# Fitting a Nanobody to a BclA C-Terminal Domain

A protein surface that mixes hydrocarbon with polar groups poses a double problem: a binder must cover the nonpolar atoms while replacing the hydrogen bonds that the polar ones lose with water. The strands and loops of this target, a BclA C-terminal domain-containing protein from Oscillospiraceae, present such a surface. Every structure and outcome here comes from computation, not measurement.

Target sequence: MEFDRNALSYGTDISHTAGSSDFTINQPGVYSVQFHGVLSPADSDSFPANIVTSLESDGSIVPGASVPYNFQSAGDSTPQSFSVPLVVSKAPTTLQVVPTGSGYQASAIALDITRLGDIPT

Starting nanobody: QVQLVESGGGLVQPGGSLRLSCVDSRSIAGRIILNWYRQAPGKERELVAALYIDHEPDYADSVKGRFTISRDNAKNTVYLQMRDLKPEDTAVYYCNLYGSRRRGDSPWGQGTQVTVSS

A model of the two together, with the target as the first chain:
């Protein structure tokens, strides 16, 4: 899932190039990751058609950051969201929002990544 | 070659039980969506049950409380436990599995016939 804009960027702990699917974490720490978007089916020829929207960290699914939906028709749409804490133990780490299953269009998408602090010892 | 093999179907009386199996020649451990579909004669294929990563299973209203989807990653197998079977459950049952970043179809197997009649 590609994000066209960087609405607010602060510091260098997190970097993203507009239009990219990649969000790079440049410093180990505890992060809050929040996603919101509206998904609708695209190029689907049969229904019901299901989709799962997941957060991936270096290609691995982040537990708790997966949201399923079952599209019932071509005119269907769904607000999708997740909010998870994430421990980033090494840098760089790449985060992506990855849909699986049905073809889709996404609108009103936002990914908010905030560093909360150092990993507890 | 990728193969999905459904099994466990058969002839059963109303109120009976069956457990369907779907075996994938590849590992299922990385699969994010595990589906059971069915197709009755003269009808379109319909989604019966879906098992999602980190989420409760989803069921068609017509089978809720009677069918249970599950997985065994060690055996590369997805199950559909069917209880309190009814004549309207008569169909060919198919599994369909998706991995991360996958769109479009997994290959369909031959399916397994379930027939519910006295």

Numbering is sequential along each chain and follows no antibody scheme. Each trial alters the parent, the best design so far, in its recognition loops, CDR1 to CDR3.

## Tyr52→Trp/Asp58→Thr

In CDR2, Tyr52 hydrogen-bonds to target Asn50 and lies against Asn50, Val52 and Pro68, while binder Asp58 grazes target Asn70. The variant is predicted to bind far worse. No reliable pose emerges. The bulky indole may not fit the phenol's place, but neither swap is tested alone.

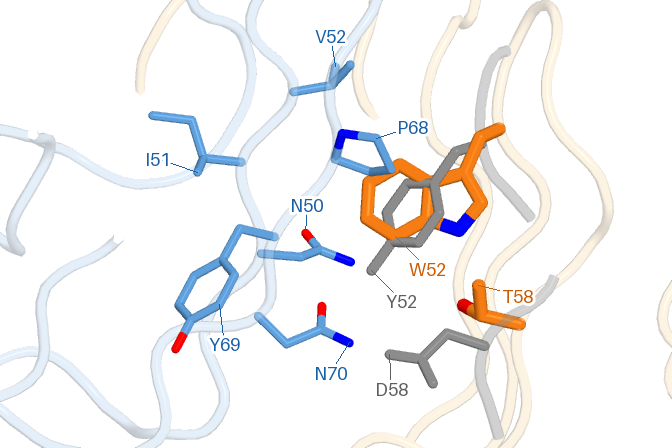
Tyr52→Trp/Asp58→Thr, with old side chains gray, new ones orange, and target residues including Asn50, Val52, Pro68 and Asn70 blue. These views use one predicted model apiece and draw its polar contacts as dashes; the text counts only contacts that most of the models share.

## Ile32→Leu/Ser100→Tyr

Ile32 of CDR1 covers target Val52, Ile61 and Thr100, and Ser100 of CDR3 hydrogen-bonds to target Glu56. Computationally, this binder compares unfavorably with the parent. Its placement is uncertain, so contacts cannot apportion the loss.

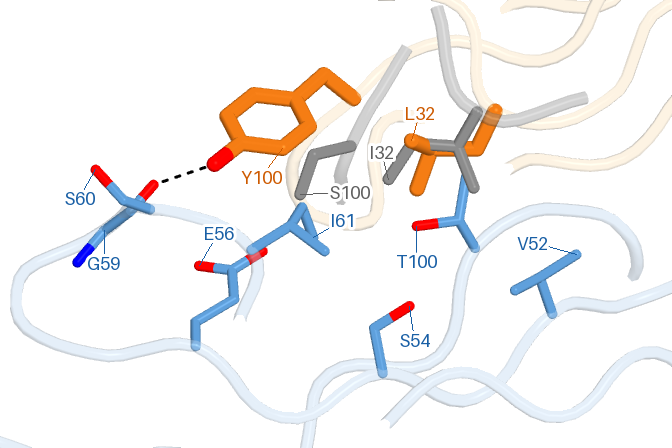
Ile32→Leu/Ser100→Tyr near target Val52, Glu56, Ile61 and Thr100.

## Ile32→Val

This swap trims one carbon from the side chain over target Val52, Ile61 and Thr100. The modelled binding is tighter, and the variant becomes the parent. Valine keeps the Val52 and Thr100 contacts. Binder Arg103 now meets target Pro99, and binder Gly104 bonds backbone to backbone with target Gly101. The smaller, still β-branched residue may let CDR3 settle closer.

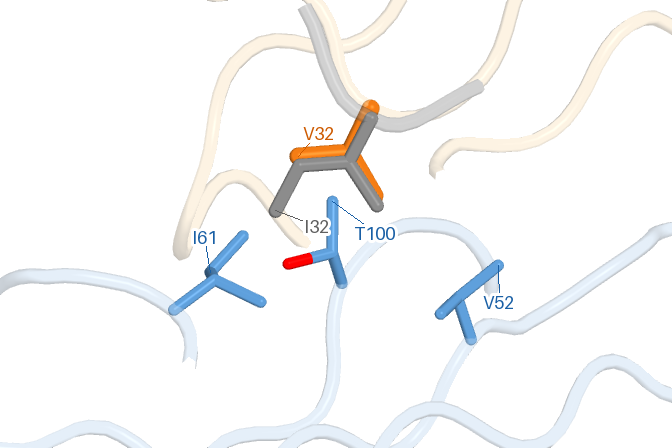
Ile32→Val with target Val52, Ile61 and Thr100.

## Asp58→Glu/Tyr98→Arg

Binder Asp58 has no steady contact, and Tyr98 of CDR3 rests on target Gly101. Predicted affinity goes up, and both swaps are kept. Glu58 hydrogen-bonds to target Asn70 and Arg98 to the Gly101 backbone, although binder Arg101 loses its salt bridge to target Glu56 and its bonds to Gln96 and Thr100. Long, flexible polar side chains probably reach these new partners more easily, but their separate shares are unknown.

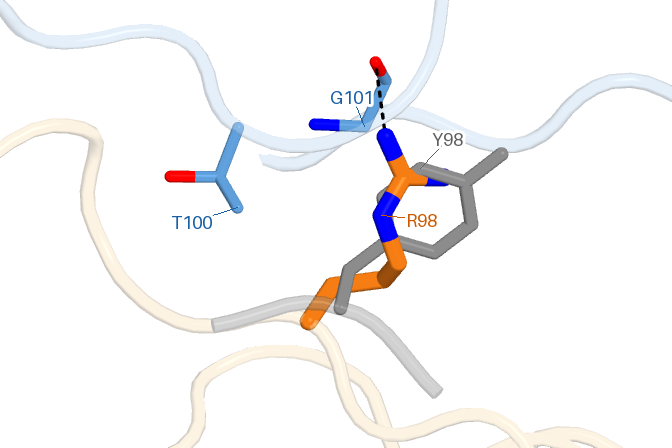
Tyr98→Arg beside target Thr100 and Gly101.

## Ala50→Lys

Ala50 of CDR2 only brushes target Asn50. Once the swap is made, the predicted interaction is severely undermined. No dependable pose remains, perhaps because this space cannot house a long, charged side chain.

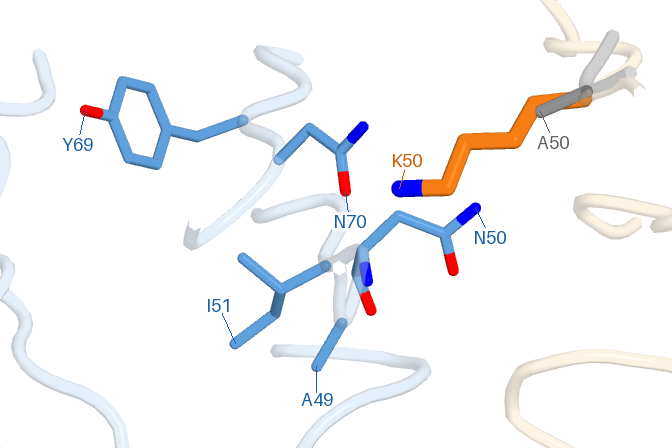
Ala50→Lys laid onto the parent's pose, near target Asn50, Tyr69 and Asn70.

## Ile53→Leu

Ile53 of CDR2 leans on target Ile61. The leucine variant is predicted to bind far worse. It still touches Ile61, but binder Glu58 loses its bond to target Asn70. Moving the branch point may shift the loop, though the contacts hardly explain so large a loss.

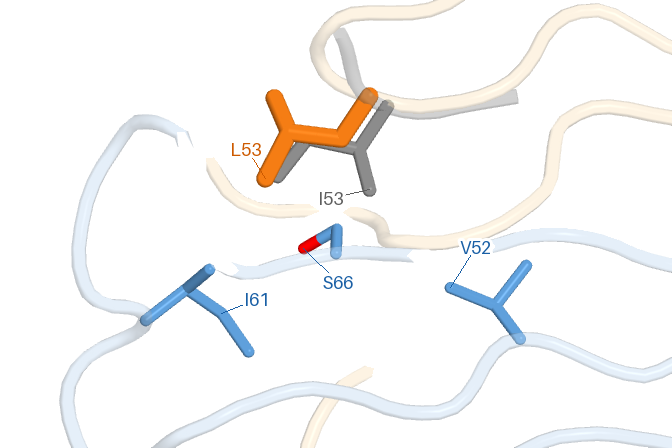
Ile53→Leu with target Val52, Ile61 and Ser66.

## Asp54→Tyr/Arg101→Ala

Asp54 of CDR2 hydrogen-bonds to the backbone of target Gly64, while Arg101 of CDR3 now lacks a steady partner. Computed binding compares unfavorably with the parent's. Tyr54 lies on target Ile61 and Pro63 without the backbone bond, and binder Ile33 and His55 gain contact with target Thr100 and Ser66, respectively. The added packing may not repay the lost bond, although the alanine could also contribute.

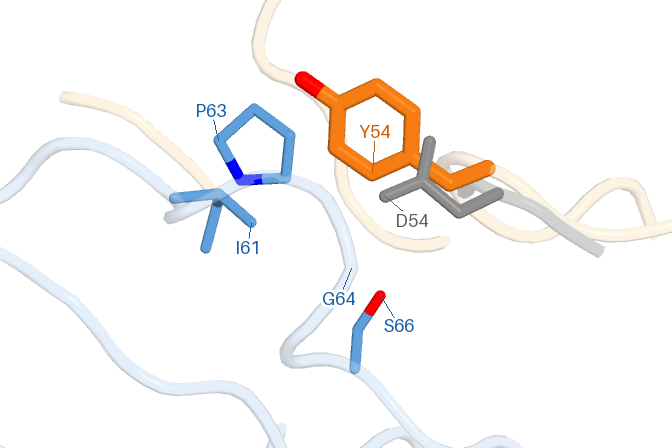
Asp54→Tyr with target Ile61, Pro63, Gly64 and Ser66.

## Arg31→Tyr/Arg98→Gln

Arg31 of CDR1 makes no lasting contact, whereas binder Arg98 touches target Gly101 and bonds to its backbone. The modelled binding is much looser. Tyr31 finds no partner, and Gln98 only skims target Asn50, Thr100 and Gly101. Glutamine may be too short, but the pair also removes two positive charges from the binder of an acidic target.

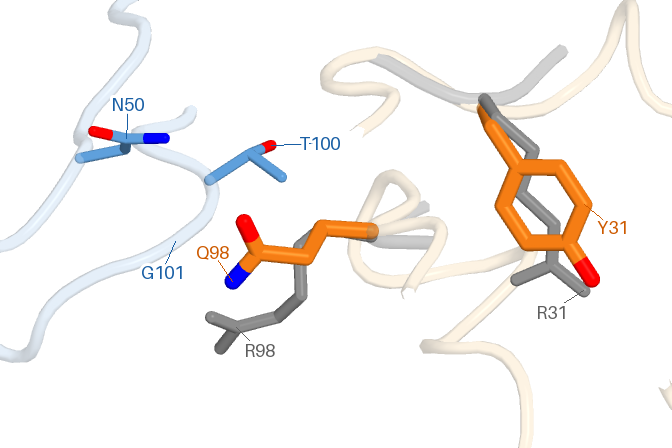
Arg31→Tyr/Arg98→Gln with target Asn50, Thr100 and Gly101.

## Asp54→Glu/Arg101→Thr

Binder Asp54 holds the backbone of target Gly64, and binder Arg101 is unengaged. Predicted affinity rises, and both swaps pass into the parent. Glu54 keeps the bond and adds contact with target Pro63. Binder Ile33 reaches target Thr100, and binder Arg103 bonds to target Gln96. Thr101 makes no steady contact. Glutamate plausibly adds packing without giving up the carboxylate, though its effect is not isolated.

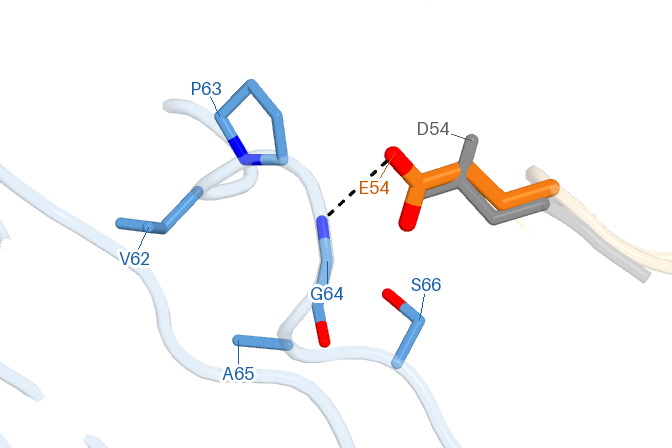
Asp54→Glu beside target Pro63, Gly64 and Ala65.

## Ile33→Phe/Gly99→Lys

Ile33 of CDR1 spans target Asn50, Ile51, Val52 and Thr100, and Gly99 of CDR3 just reaches Thr100. With these swaps, the computed interaction is greatly weakened. The binder cannot be placed reliably, and either enlargement could crowd the target's strands.

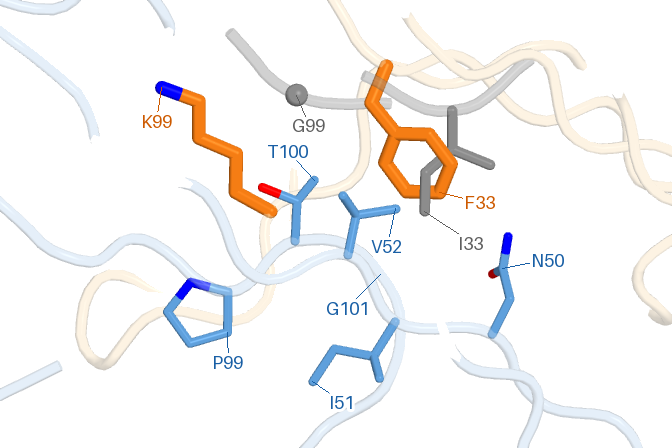
Ile33→Phe/Gly99→Lys near target Asn50, Ile51, Val52 and Thr100.

## Ile53→Trp

Binder Ile53 sits against target Ile61. The tryptophan variant is expected to bind far worse. That contact survives, and binder His55 gains a bond to target Ser66, but binder Ser100 leaves Ile61 and binder Arg103 releases target Gln96. The large ring may displace CDR3.

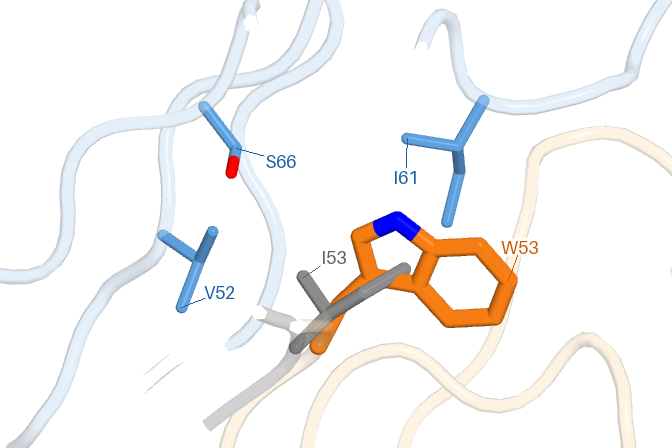
Ile53→Trp with target Val52, Ile61 and Ser66.

## His55→Asn/Glu58→Asn

His55 of CDR2 bonds to the backbone of target Ser66 and rests on Pro68, while binder Glu58 bonds to target Asn70. Computationally, the variant binds less favorably than the parent. Asn58 keeps its bond, but Asn55 loses touch. Binder Tyr52 loses its bond to target Asn50, and binder Ile33 and framework Leu47 leave target Ile51 and Pro48, respectively. Removing the histidine ring may loosen neighboring contacts.

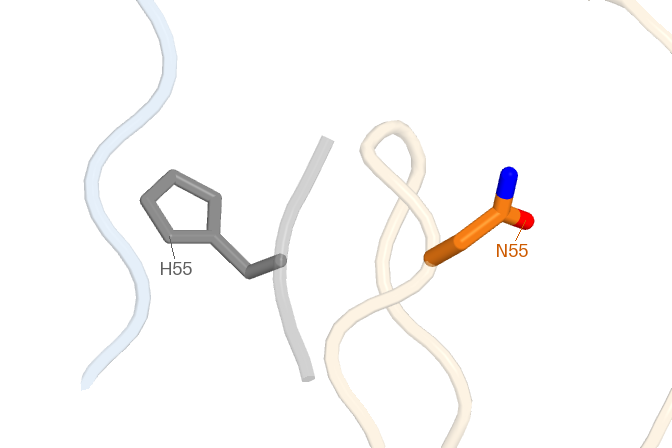
His55→Asn, with the parent laid onto the new pose and no target residue close enough to draw.

## Ser100→Arg

Binder Ser100 bonds to target Glu56 and touches Ile61. The modelled binding is far looser. Arginine forms a salt bridge with Glu56, yet binder Val32, Ile33 and Tyr52 lose packing against target Ile61, Thr100 and Val52, respectively. Making room for the ion pair seems to pry the nonpolar center apart.

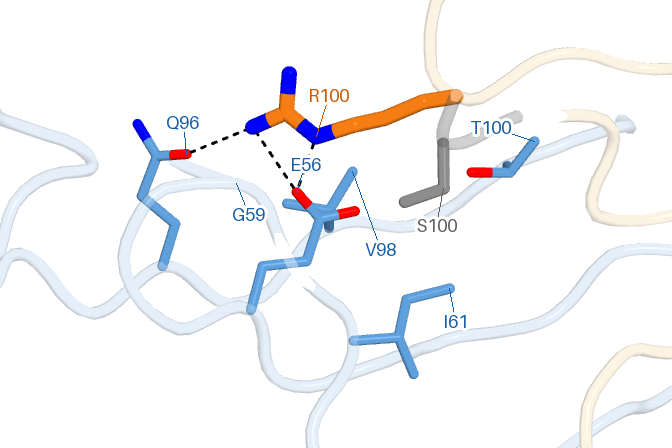
Ser100→Arg with target Glu56, Ile61, Val98 and Thr100.

## Glu54→Asp/His55→Tyr

Binder Glu54 engages target Pro63 and Gly64, and binder His55 engages target Ser66 and Pro68. Predicted affinity goes down. Tyr55 preserves the histidine's contacts and adds target Val67, but Asp54 scarcely reaches its partners. The shorter acid is a plausible cause, although it made the Gly64 bond in earlier parents, so tyrosine may share responsibility.

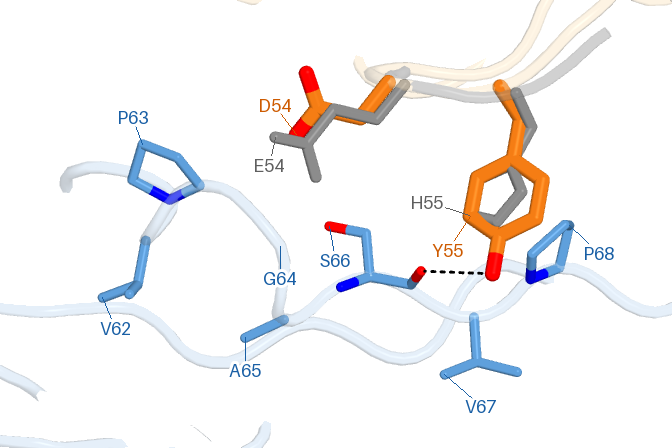
Glu54→Asp/His55→Tyr along target Val62 to Pro68.

## Ser100→Tyr

The binder serine that meets target Glu56 and Ile61 now changes to tyrosine alone. Once it does, the predicted interaction is badly undermined. No trustworthy pose results. As with arginine, the position appears to lack room for a large side chain.

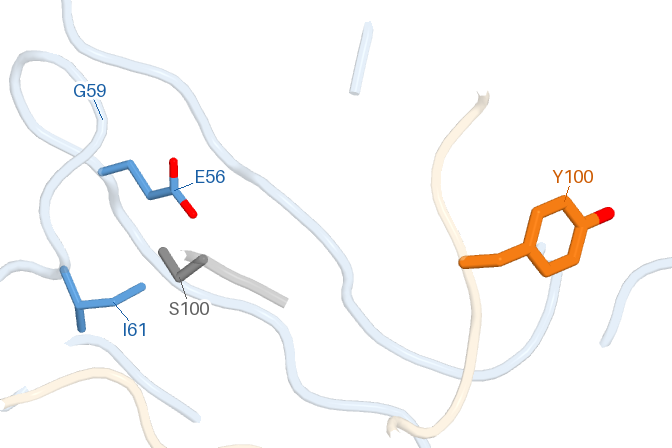
Ser100→Tyr laid onto the parent's pose, with target Glu56, Gly59 and Ile61.

## Ile33→Leu/Ile53→His

Binder Ile33 covers target Asn50, Ile51, Val52 and Thr100, and binder Ile53 covers target Ile61. The variant is predicted to bind worse. Leu33 loses Ile51, and His53 only grazes target Ile61 and Ser66. Binder Leu47 and Thr101 gain contacts with target Asn50 and Glu56, respectively, while binder Arg103 releases target Gln96. Poorer nonpolar fit probably outweighs the gains.

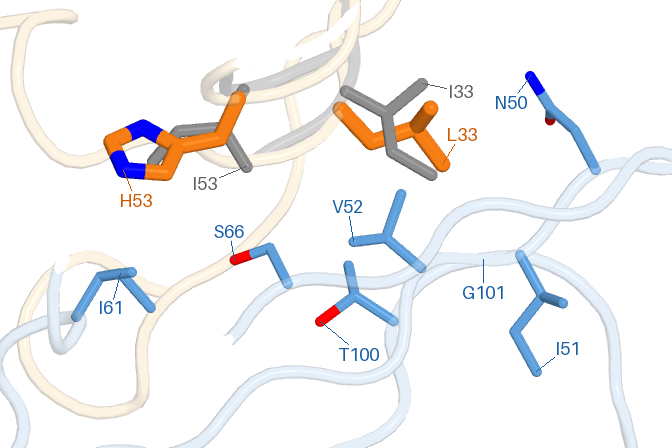
Ile33→Leu/Ile53→His with target Ile51, Val52, Ile61 and Ser66.

## Ile28→Leu/Ala29→Glu

Neither of these CDR1 residues touches the target steadily. Computed binding compares favorably with the parent's, and both swaps are kept. The new residues also lack steady contacts. Elsewhere, binder Leu47 moves from target Pro48 to Asn50, binder Ser100 bonds to the target Gly59 backbone, and the binder Thr101 backbone bonds to target Glu56. Binder Arg103 releases target Gln96. The benefit may be indirect, and the contacts do not establish its cause.

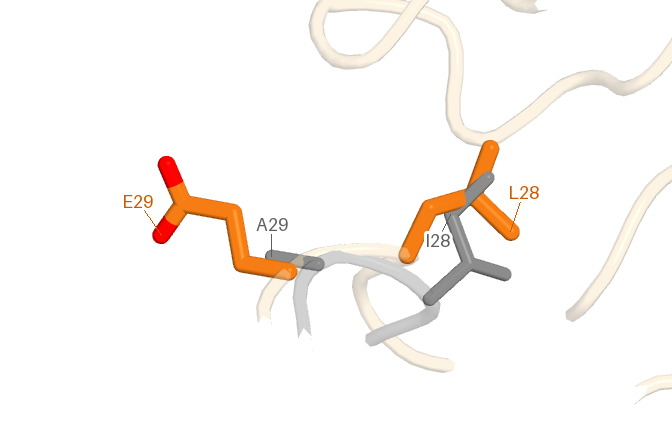
Ile28→Leu/Ala29→Glu, with no target residue close enough to draw.

## The resulting nanobody

The best design carries Ile28→Leu/Ala29→Glu/Ile32→Val/Asp54→Glu/Asp58→Glu/Tyr98→Arg/Arg101→Thr. It is predicted to bind far better than the starting nanobody, with a confidently modelled interface.

Final sequence: QVQLVESGGGLVQPGGSLRLSCVDSRSLEGRVILNWYRQAPGKERELVAALYIEHEPEYADSVKGRFTISRDNAKNTVYLQMRDLKPEDTAVYYCNLRGSTRRGDSPWGQGTQVTVSS

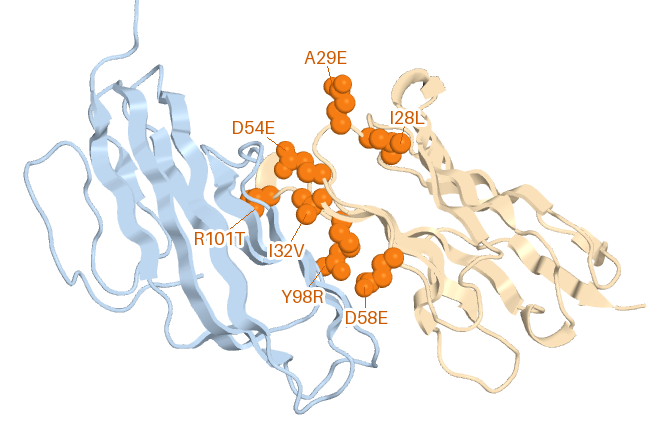
The whole final complex, with the target pale blue, the binder pale orange, and side chains that differ from the start as orange spheres.

## What the target asks of a binder

The predictions favor a closely fitted nonpolar center, with binder Val32, Ile33 and Ile53 over target Val52, Ile61 and Thr100. Single swaps support compact, β-branched side chains at positions 32 and 53. Beside them, binder Tyr52 and Asn35 hydrogen-bond to target Asn50, and the ring of binder His55 rests on target Pro68.

Around this center, the favored designs carry long polar side chains: binder Glu54 for the target Gly64 backbone, Glu58 for target Asn70, and Arg98 for target Gly101. Each arrives in a pair of swaps, as do binder Leu28, Glu29 and Thr101, so individual credit is uncertain. A small Ser100 and its neighbors Thr101 and Arg102 tie CDR3 to target Glu56 and Gly59.

The predictions disfavor large side chains at binder positions 50 and 100, and even the modest change from isoleucine to leucine at 53. They also caution against gaining a salt bridge or an aromatic contact at the expense of existing packing or backbone hydrogen bonds.